# Substitutions in a minibinder designed against translation initiation factor IF-2

The target was translation initiation factor IF-2 from a Candidatus Bathyarchaeota archaeon.

Target sequence: MGKLRIKTDKIGVVVKADTLGSLEALITELSKREVPVRLADIGDISKRDFIEAKVTAKEKPEYGVILGFNVRILPEAGEESSGVPVCIGNIIYRVVEDYVTWLKSKQEEKIKMIVSTLVFPGKLRILPGYVFRRSKPAIVGVEVLAGRIKPKEELMKDDGENIGSILQVQDKGKPIPEATKGMQVAISIDKAVIGRNIDEGSVLYVDIPEQHYKMFKQTYANILSAEEHAVLEEIAEIKRRRKALWGF

Starting binder sequence: MDLEKLRKFFDFSEKDMDYIMDVFEELLDLDDDEIYELFKEKMKKNPKFKENWYNYYYIFLEWKENR

Predicted starting complex, target first:
């Protein structure tokens, strides 16, 4: 029965090594990178090590990990291993680097997931003479003036009136997932009526949810270009004519 | 609707225009119930039109209504 070298109730990784010296070296390397340690002990990775990692994972998944040096996962621990990343190796700095690489990849995946749900700013103009269907849905040629547009995004007029959703975006007859500045594309809009709520030459904007605007102003400001920020503020100005505190 | 602008904006070749106009003319006199499925079927046979068939269906309806 191995002796615990570190055991706390704090959030942190689980560390296992074959000797006290290697355990301390691994802890030292983790300390340099400001990685908290919940449990550090000599011995192979046991069922309890997985349980401890899962406790941490509930609050901070980035630390719900087991790092091992010159150790193995015990056979009886296999049932508890599901969903717990394990970094095992025979070179101390590589075990730590493998963890750091895993952590970076998980953070990048998280950011990608969040970004994929954000509605980005976009500004477009209906090209005069390119009305292919007036309504139900309207199908029109447009030029993207700034930012981007995608299927399923909603559009609004320059007075803030919502005119429905983009059903499809196509470039030269081919459906595309996104159109950006300078592109001339066909779009279909489910609630637009040419000659009623919009006209040829009208300028339209992506109707951005209020919460997404706040995210672009705070945590995710770096993912927008200067031009996209400018369109975002045009959208906010339009929205604030209807709701003065929109986006606060 | 202006067929010349349709051709240019959707980048239809002469053969593409012949194909879609043949479909438009063939289906013109059919009942609405029959047109949707047949139009879909004919568009899906041609790689140029298959991914976007229902937009072309709506364009057909606009063309038919404004003849």
């Amino acid at each position: 029965m191995g002796k615990l070298r570190i055991k706390t109730d704090k959030i942190g990784v689980v560390v296992k090594a074959d000797t006290l010296g290697s355990l301390e070296a691994l802890i030292t390397e983790l300390s340099k990178r400001e990685v908290p340690v919940r449990l550090a002990d000599i011995g192979d990775i046991s069922k309890r090590d997985f349980i401890e990692a899962k406790v941490t994972a509930k609050e901070k998944p980035e630390y719900g990990v087991i790092l091992g040096f010159n150790v193995r996962i015990l056979p009886e621990a296999g049932e508890e291993s599901s969903g717990v990343p394990v970094c095992i190796g025979n070179i101390i700095y590589r075990v730590v680097e493998d963890y750091v690489t895993w952590l970076k990849s998980k953070q990048e995946e998280k950011i990608k997931m969040i970004v994929s749900t954000l509605v980005f700013p976009g500004k477009l103009r209906i090209l005069p003479g390119y009305v292919f269907r007036r309504s139900k849905p309207a199908i029109v040629g447009v030029e993207v003036l700034a930012g981007r547009i995608k299927p399923k995004e909603e559009l609004m007029k320059d007075d803030g009136e919502n005119i429905g959703s983009i059903l499809q975006v196509q470039d030269k007859g081919k459906p595309i997932p996104e159109a950006t500045k300078g592109m001339q594309v066909a779009i279909s809009i489910d609630k637009a009526v040419i000659g009623r709520n919009i006209d040829e030459g009208s300028v339209l904007y992506v109707d951005i949810p209020e919460q997404h605007y706040k995210m672009f102003k705070q945590t995710y400001a770096n993912i927008l270009s200067a031009e996209e920020h400018a369109v975002l503020e045009e959208i906010a100005e339009i929205k604030r004519r209807r709701k003065a505190l929109w986006g606060f | 609707m202006d067929l010349e602008k349709l051709r240019k904006f959707f980048d239809f070749s002469e053969k593409d225009m012949d194909y879609i106009m043949d479909v438009f003319e063939e289906l013109l006199d059919l009942d609405d119930d029959e047109i949707y499925e047949l139009f879909k079927e004919k568009m899906k046979k041609n790689p140029k039109f298959k991914e976007n068939w229902y937009n072309y269906y709506y364009i057909f309806l606009e063309w038919k209504e404004n003849r």

All structures and outcomes described here were predicted by computation, and none was measured.

## Round 1: Y58L

The verdict on Y58L was a large improvement in predicted binding over the starting design. In the binder's fourth helix, Tyr58 had rested against the target's Arg133 and Pro137, with a backbone hydrogen bond to Arg133. Leucine preserved these contacts and also reached the target's Ile139, which the binder's Asn55 no longer touched. A compact, branched side chain probably suited this nonpolar patch better than a phenol ring. The variant became the current lead.

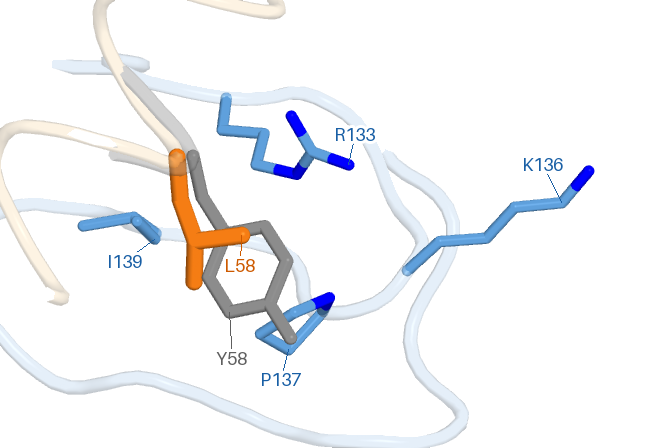
Y58L beside target Arg133, Lys136, Pro137 and Ile139, with the old side chain gray, the new one orange and target residues blue. In every panel, a dashed line is a polar contact in that particular model; the text goes by what most predictions agree on, which may be fewer bonds.

## Round 2: K48R

With K48R, predicted affinity declined from that of the current lead. The binder's loop residue Lys48 had only grazed the target's Lys172, whereas arginine hydrogen-bonded to that residue's backbone. Meanwhile, the binder's Asn55 lost its hydrogen bond to target Gln170, which may have outweighed the gain. Lys48 was retained.

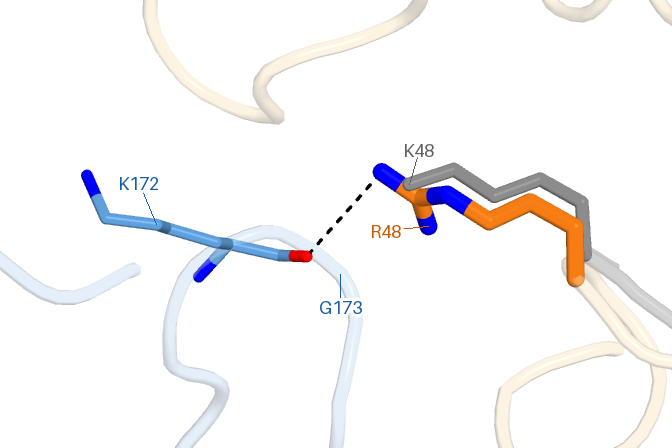
K48R with the target's Lys172 and Gly173.

## Round 3: I59V

The modelled affinity conferred by I59V trailed far behind that of the current lead. Ile59, in the binder's fourth helix, had pressed against the target's Phe132, but valine only brushed Phe132 and Ile139. Valine is one carbon smaller, and that lost reach apparently loosened the hydrophobic packing. Isoleucine stayed.

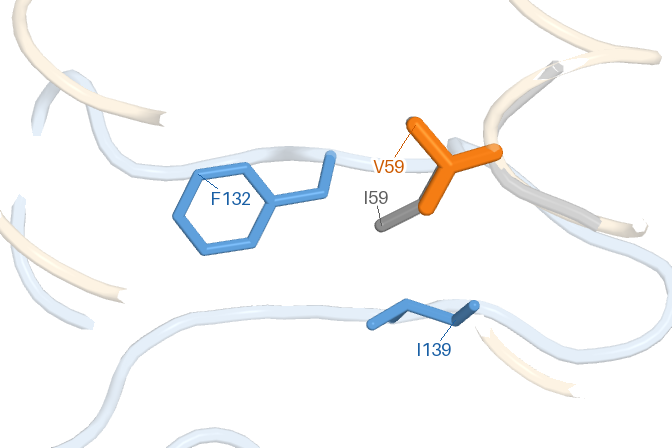
I59V with the target's Phe132 and Ile139.

## Round 4: Y56E

The Y56E variant was predicted to lose a great deal of affinity. Tyr56, also in the fourth helix, had only lightly touched target Gly173, and glutamate made no lasting contact with the target. However, the binder's Asn52 lost its hydrogen bond to target Gln168 and its contact with Pro175. The aromatic ring may therefore have helped position the neighbouring binder loop. The substitution was discarded.

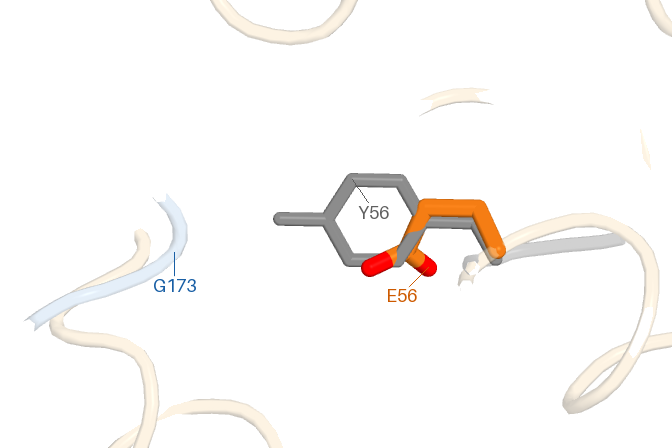
Y56E with the target's Gly173.

## Round 5: D11G

In the models, the D11G variant seemed to bind less strongly than the current lead. The binder's loop residue Asp11 had lain against target Lys172, which glycine scarcely reached, and the adjacent binder residue Phe10 lost contact with target Gly173. Removing a negative charge near a lysine, or making the loop more flexible, could have been responsible. Asp11 was kept.

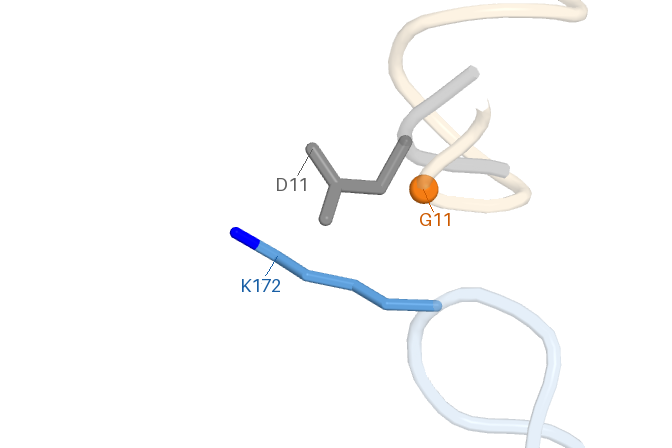
D11G with the target's Lys172.

## Round 6: E62Q

E62Q was computed to be strongly affinity-reducing. Glu62, in the binder's fourth helix, had leaned on target Arg133. Glutamine did the same and added a hydrogen bond to the backbone of Arg134, but it carried no charge. Attraction to these arginines probably mattered, although the salt bridges seen in the starting design were not evident in the current lead. Glutamate remained.

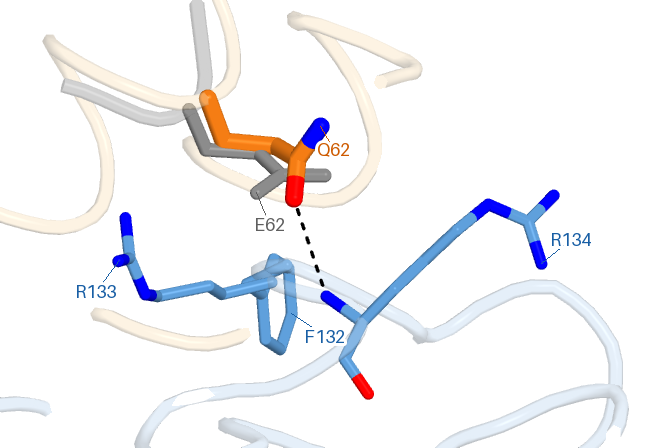
E62Q with the target's Phe132, Arg133 and Arg134.

## Round 7: N52K

For N52K, the verdict was sharply reduced predicted binding. From a binder loop, Asn52 had hydrogen-bonded to the target's Gln168, Gln170 and Gly173 backbone while resting on Pro175. The lysine variant could not be placed reliably on the target, so its contacts were unknown. A long, charged side chain presumably could not replace a short amide that both donates and accepts hydrogen bonds. The current lead stood.

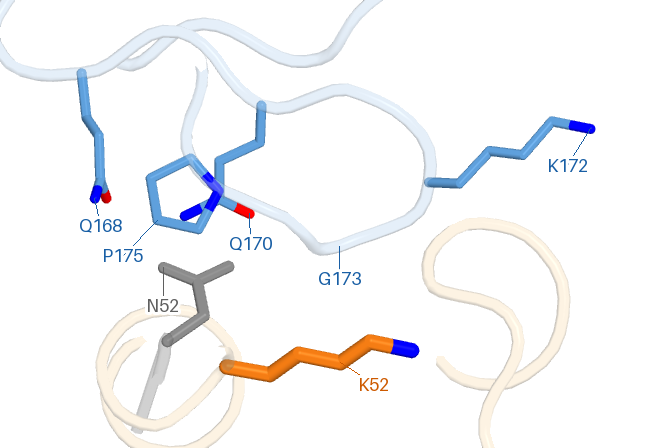
N52K with the target's Gln168, Gln170, Lys172, Gly173 and Pro175.

## Round 8: D11W

D11W brought a decline in expected affinity relative to the current lead. Tryptophan lay against target Lys172, as the binder's aspartate had, so contact alone was not enough. Both glycine and tryptophan removed the negative charge, suggesting that this loop position benefited from an acid near the lysine, even without a modelled salt bridge. Asp11 again stayed.

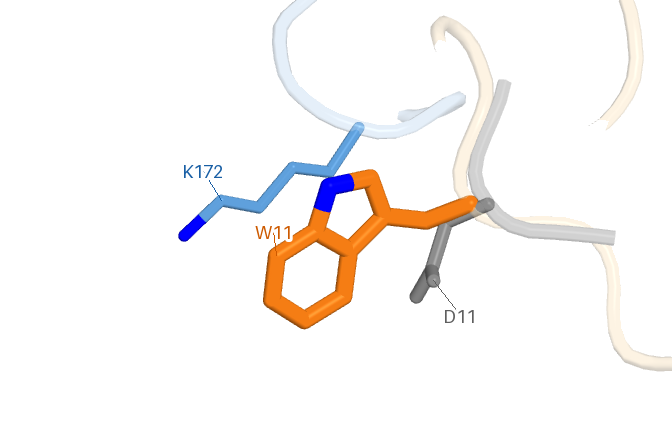
D11W with the target's Lys172.

## Round 9: K5R

The predicted affinity conferred by K5R exceeded that of the current lead. In the binder's first helix, Lys5 had touched the target's Gly129 and Tyr130. Arginine maintained that packing and added a hydrogen bond to the Gly129 backbone. Its broad guanidinium group probably reached the loop's carbonyl more readily than lysine's amine did. K5R joined Y58L in the current lead.

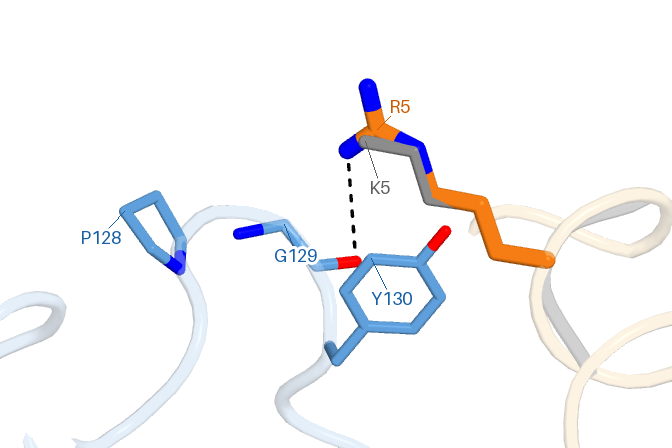
K5R with the target's Pro128, Gly129 and Tyr130.

## Round 10: N52Q

The N52Q variant lost much of its modelled affinity. Glutamine at this binder position touched target Gln170 and Pro175, but lacked asparagine's hydrogen bonds to Gln168, Gln170 and the Gly173 backbone. The amide was the same, only one carbon farther out. Together with the lysine result, this suggested a site that needed a short polar side chain. Asn52 was retained.

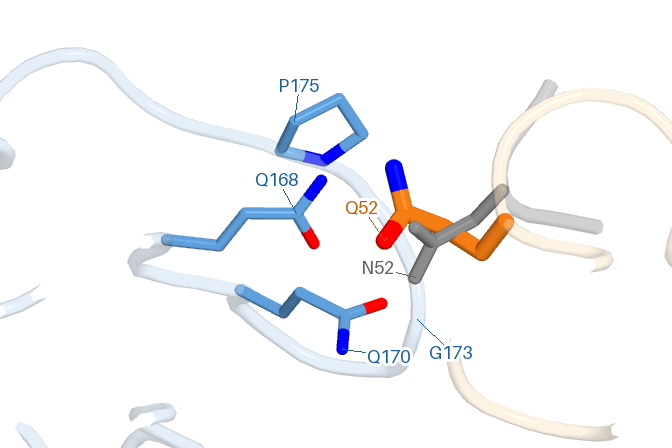
N52Q with the target's Gln168, Gln170, Gly173 and Pro175.

## Round 11: F10M

The predictions indicated that the F10M variant bound far less strongly than the current lead. Phe10, in the binder's first helix, had spanned the target's Phe132, Gln170, Gly173 and Ala186, whereas methionine met only Phe132. Although hydrophobic, its slender chain apparently could not cover the same surface as a flat ring. The substitution was dropped.

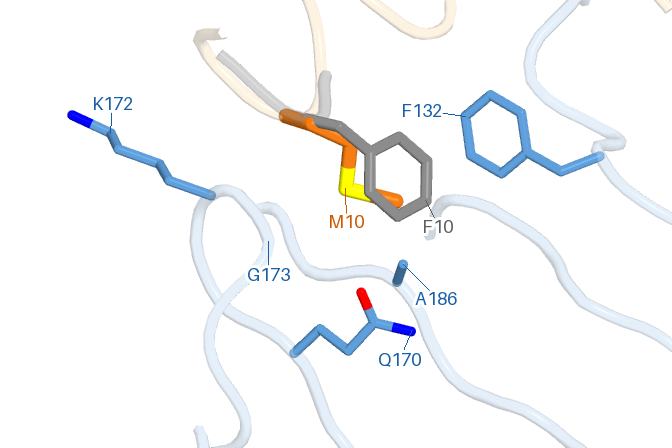
F10M with the target's Phe132, Gln170, Lys172, Gly173 and Ala186.

## Round 12: N55F

N55F was affinity-reducing in the predictions. Asn55, in the binder's fourth helix, had hydrogen-bonded to target Gln170. Phenylalanine traded that bond for packing against Ile139, Gln170 and Ala186 in the target's strands, while the binder's Phe10 lost contact with Gln170. The added bulk may have crowded Phe10 and deprived the glutamine of a polar partner. Asn55 stayed.

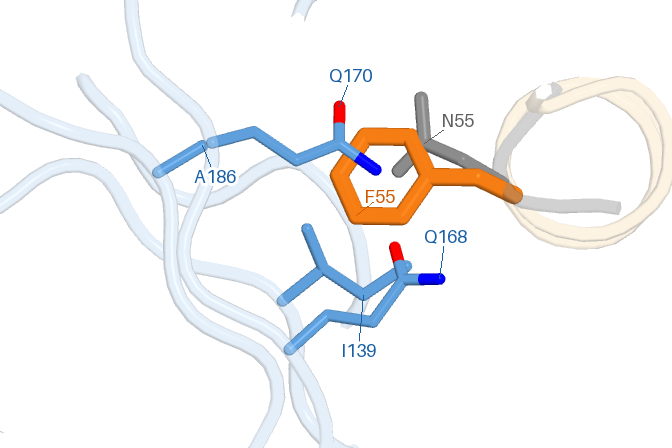
N55F with the target's Ile139, Gln168, Gln170 and Ala186.

## Round 13: K48R

The verdict on K48R, now tried alongside Arg5, was greatly reduced predicted binding. Arginine again turned a glancing contact with target Lys172 into a hydrogen bond to its backbone. Again the binder's Asn55 lost its bond to target Gln170, and this time Phe10 also lost contact there, though Asn52 gained some. The new bond seemed to come at the expense of the surrounding interface, and Lys48 was kept.

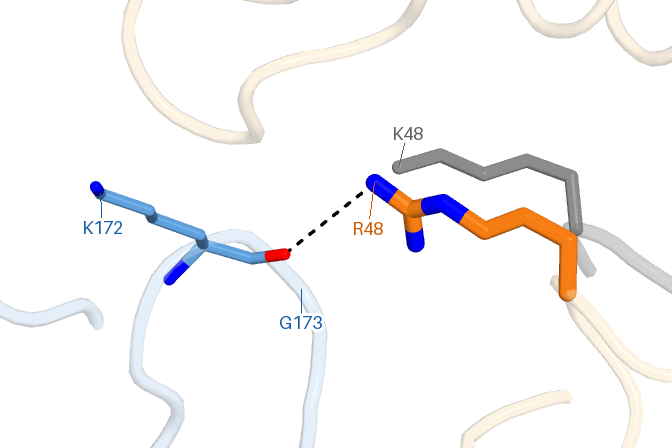
K48R with the target's Lys172 and Gly173.

## Round 14: F9M

With F9M, computed affinity fell steeply from that of the current lead. Phe9, in the binder's first helix, had nestled among the target's Leu127, Tyr130, Phe132, Gly141, Gln184, Val185 and Ala186. Methionine no longer reached Leu127 or Gln184, and the binder's Arg5 lost its hydrogen bond to target Gly129. The ring probably both filled this site and steadied the helix. Phe9 remained.

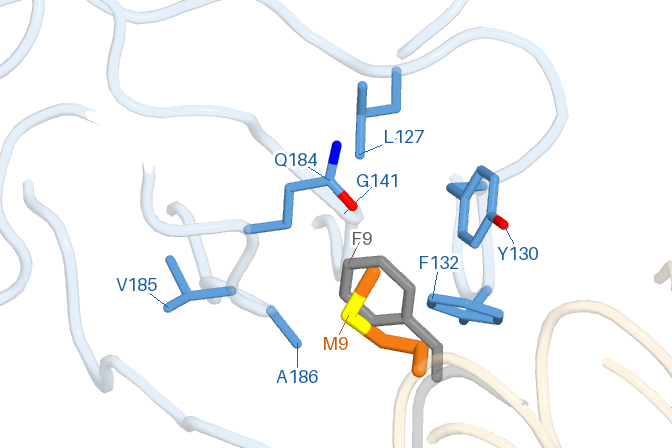
F9M with the target's Leu127, Tyr130, Phe132, Gly141, Gln184, Val185 and Ala186.

## Round 15: L61E

The expected affinity conferred by L61E lagged far behind that of the current lead. Leu61, in the binder's fourth helix, had hardly met target Arg133, while glutamate formed a salt bridge with it. The binder's Phe10 lost contact with target Gln170, but the contacts did not readily explain so large a decline. Leucine was retained.

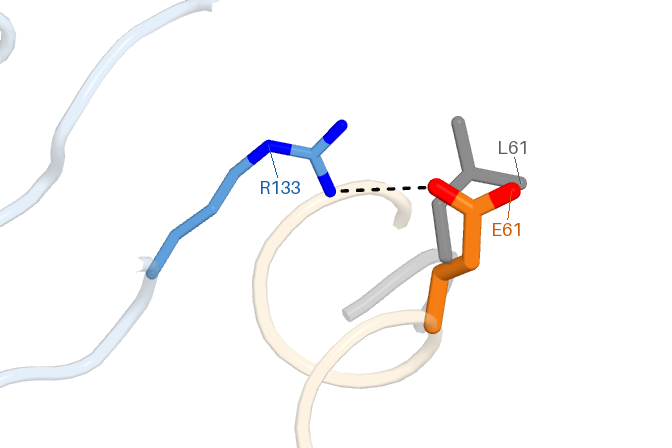
L61E with the target's Arg133.

## Round 16: E62D

The E62D variant suffered a large loss of predicted affinity. Like the binder's Glu62 in the current lead, aspartate touched target Arg133 and hydrogen-bonded to the Arg134 backbone. Elsewhere, the binder's Phe10 and Asn55 both lost contact with target Gln170. Glutamine had preserved length and aspartate charge, so the position appeared to need both. Glu62 stayed.

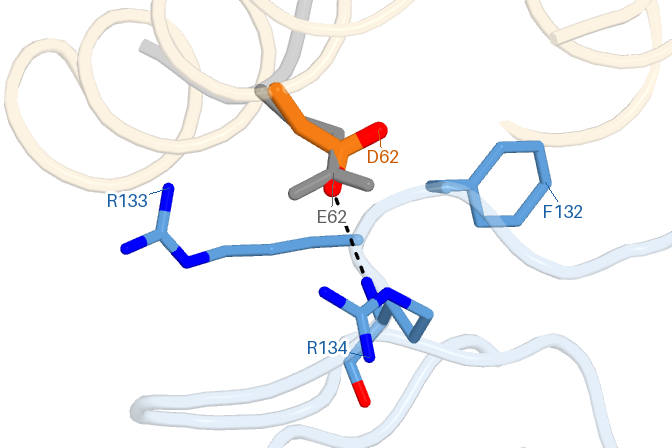
E62D with the target's Phe132, Arg133 and Arg134.

## Round 17: F10N

In the models, the F10N variant seemed to bind much more weakly than the current lead. No dependable arrangement on the target emerged, so asparagine's contacts could not be compared with those of the binder's Phe10. A small polar group was unlikely to replace the ring against target Phe132 and Ala186, where even methionine had fallen short. Phe10 was kept.

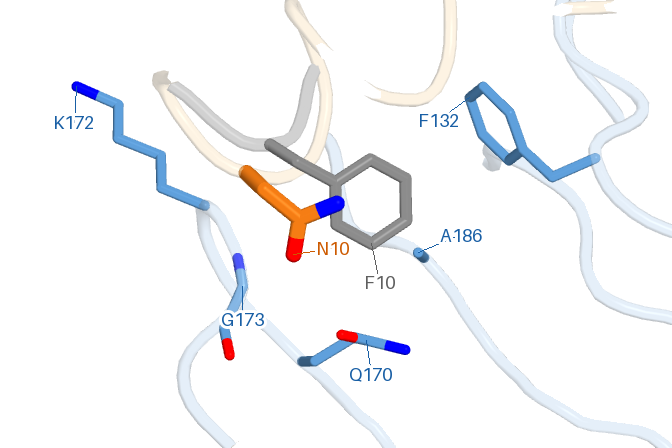
F10N, laid onto the earlier design's pose, with the target's Phe132, Gln170, Lys172, Gly173 and Ala186.

## The final design

The best design carried Y58L and K5R. It had a confidently modelled interface and was predicted to bind far better than the starting design.

Final binder sequence: MDLERLRKFFDFSEKDMDYIMDVFEELLDLDDDEIYELFKEKMKKNPKFKENWYNYYLIFLEWKENR

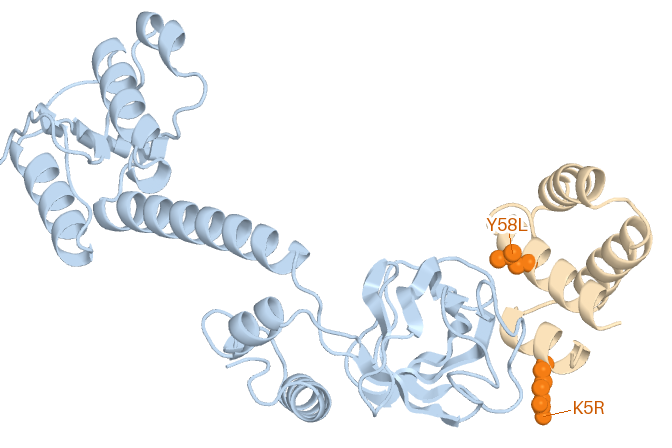
The whole final complex, with the target pale blue, the binder pale orange and the side chains that differ from the start as orange spheres.

## What this target wants from a binder

The predictions favored hydrophobic side chains closely fitted around the target's Phe132: phenylalanine at binder positions 9 and 10, and isoleucine at 59. Leucine at 58 suited the target's Pro137 and Ile139, while tyrosine at 56 and leucine at 61 were worth keeping despite little direct contact.

Among polar binder residues, they favored asparagine at 52 and 55 facing the target's glutamines, and arginine at 5 reaching its Gly129 backbone. They also preferred aspartate at 11 near target Lys172, and glutamate at 62 beside target Arg133 and Arg134.

The changes to avoid were slimming the hydrophobic anchors, lengthening Asn52, adding aromatic bulk at 55, removing either acidic charge and shortening Glu62. Arginine at 48 and glutamate at 61 each added an attractive-looking bond yet lowered predicted affinity, so a new contact had to be judged with the whole interface.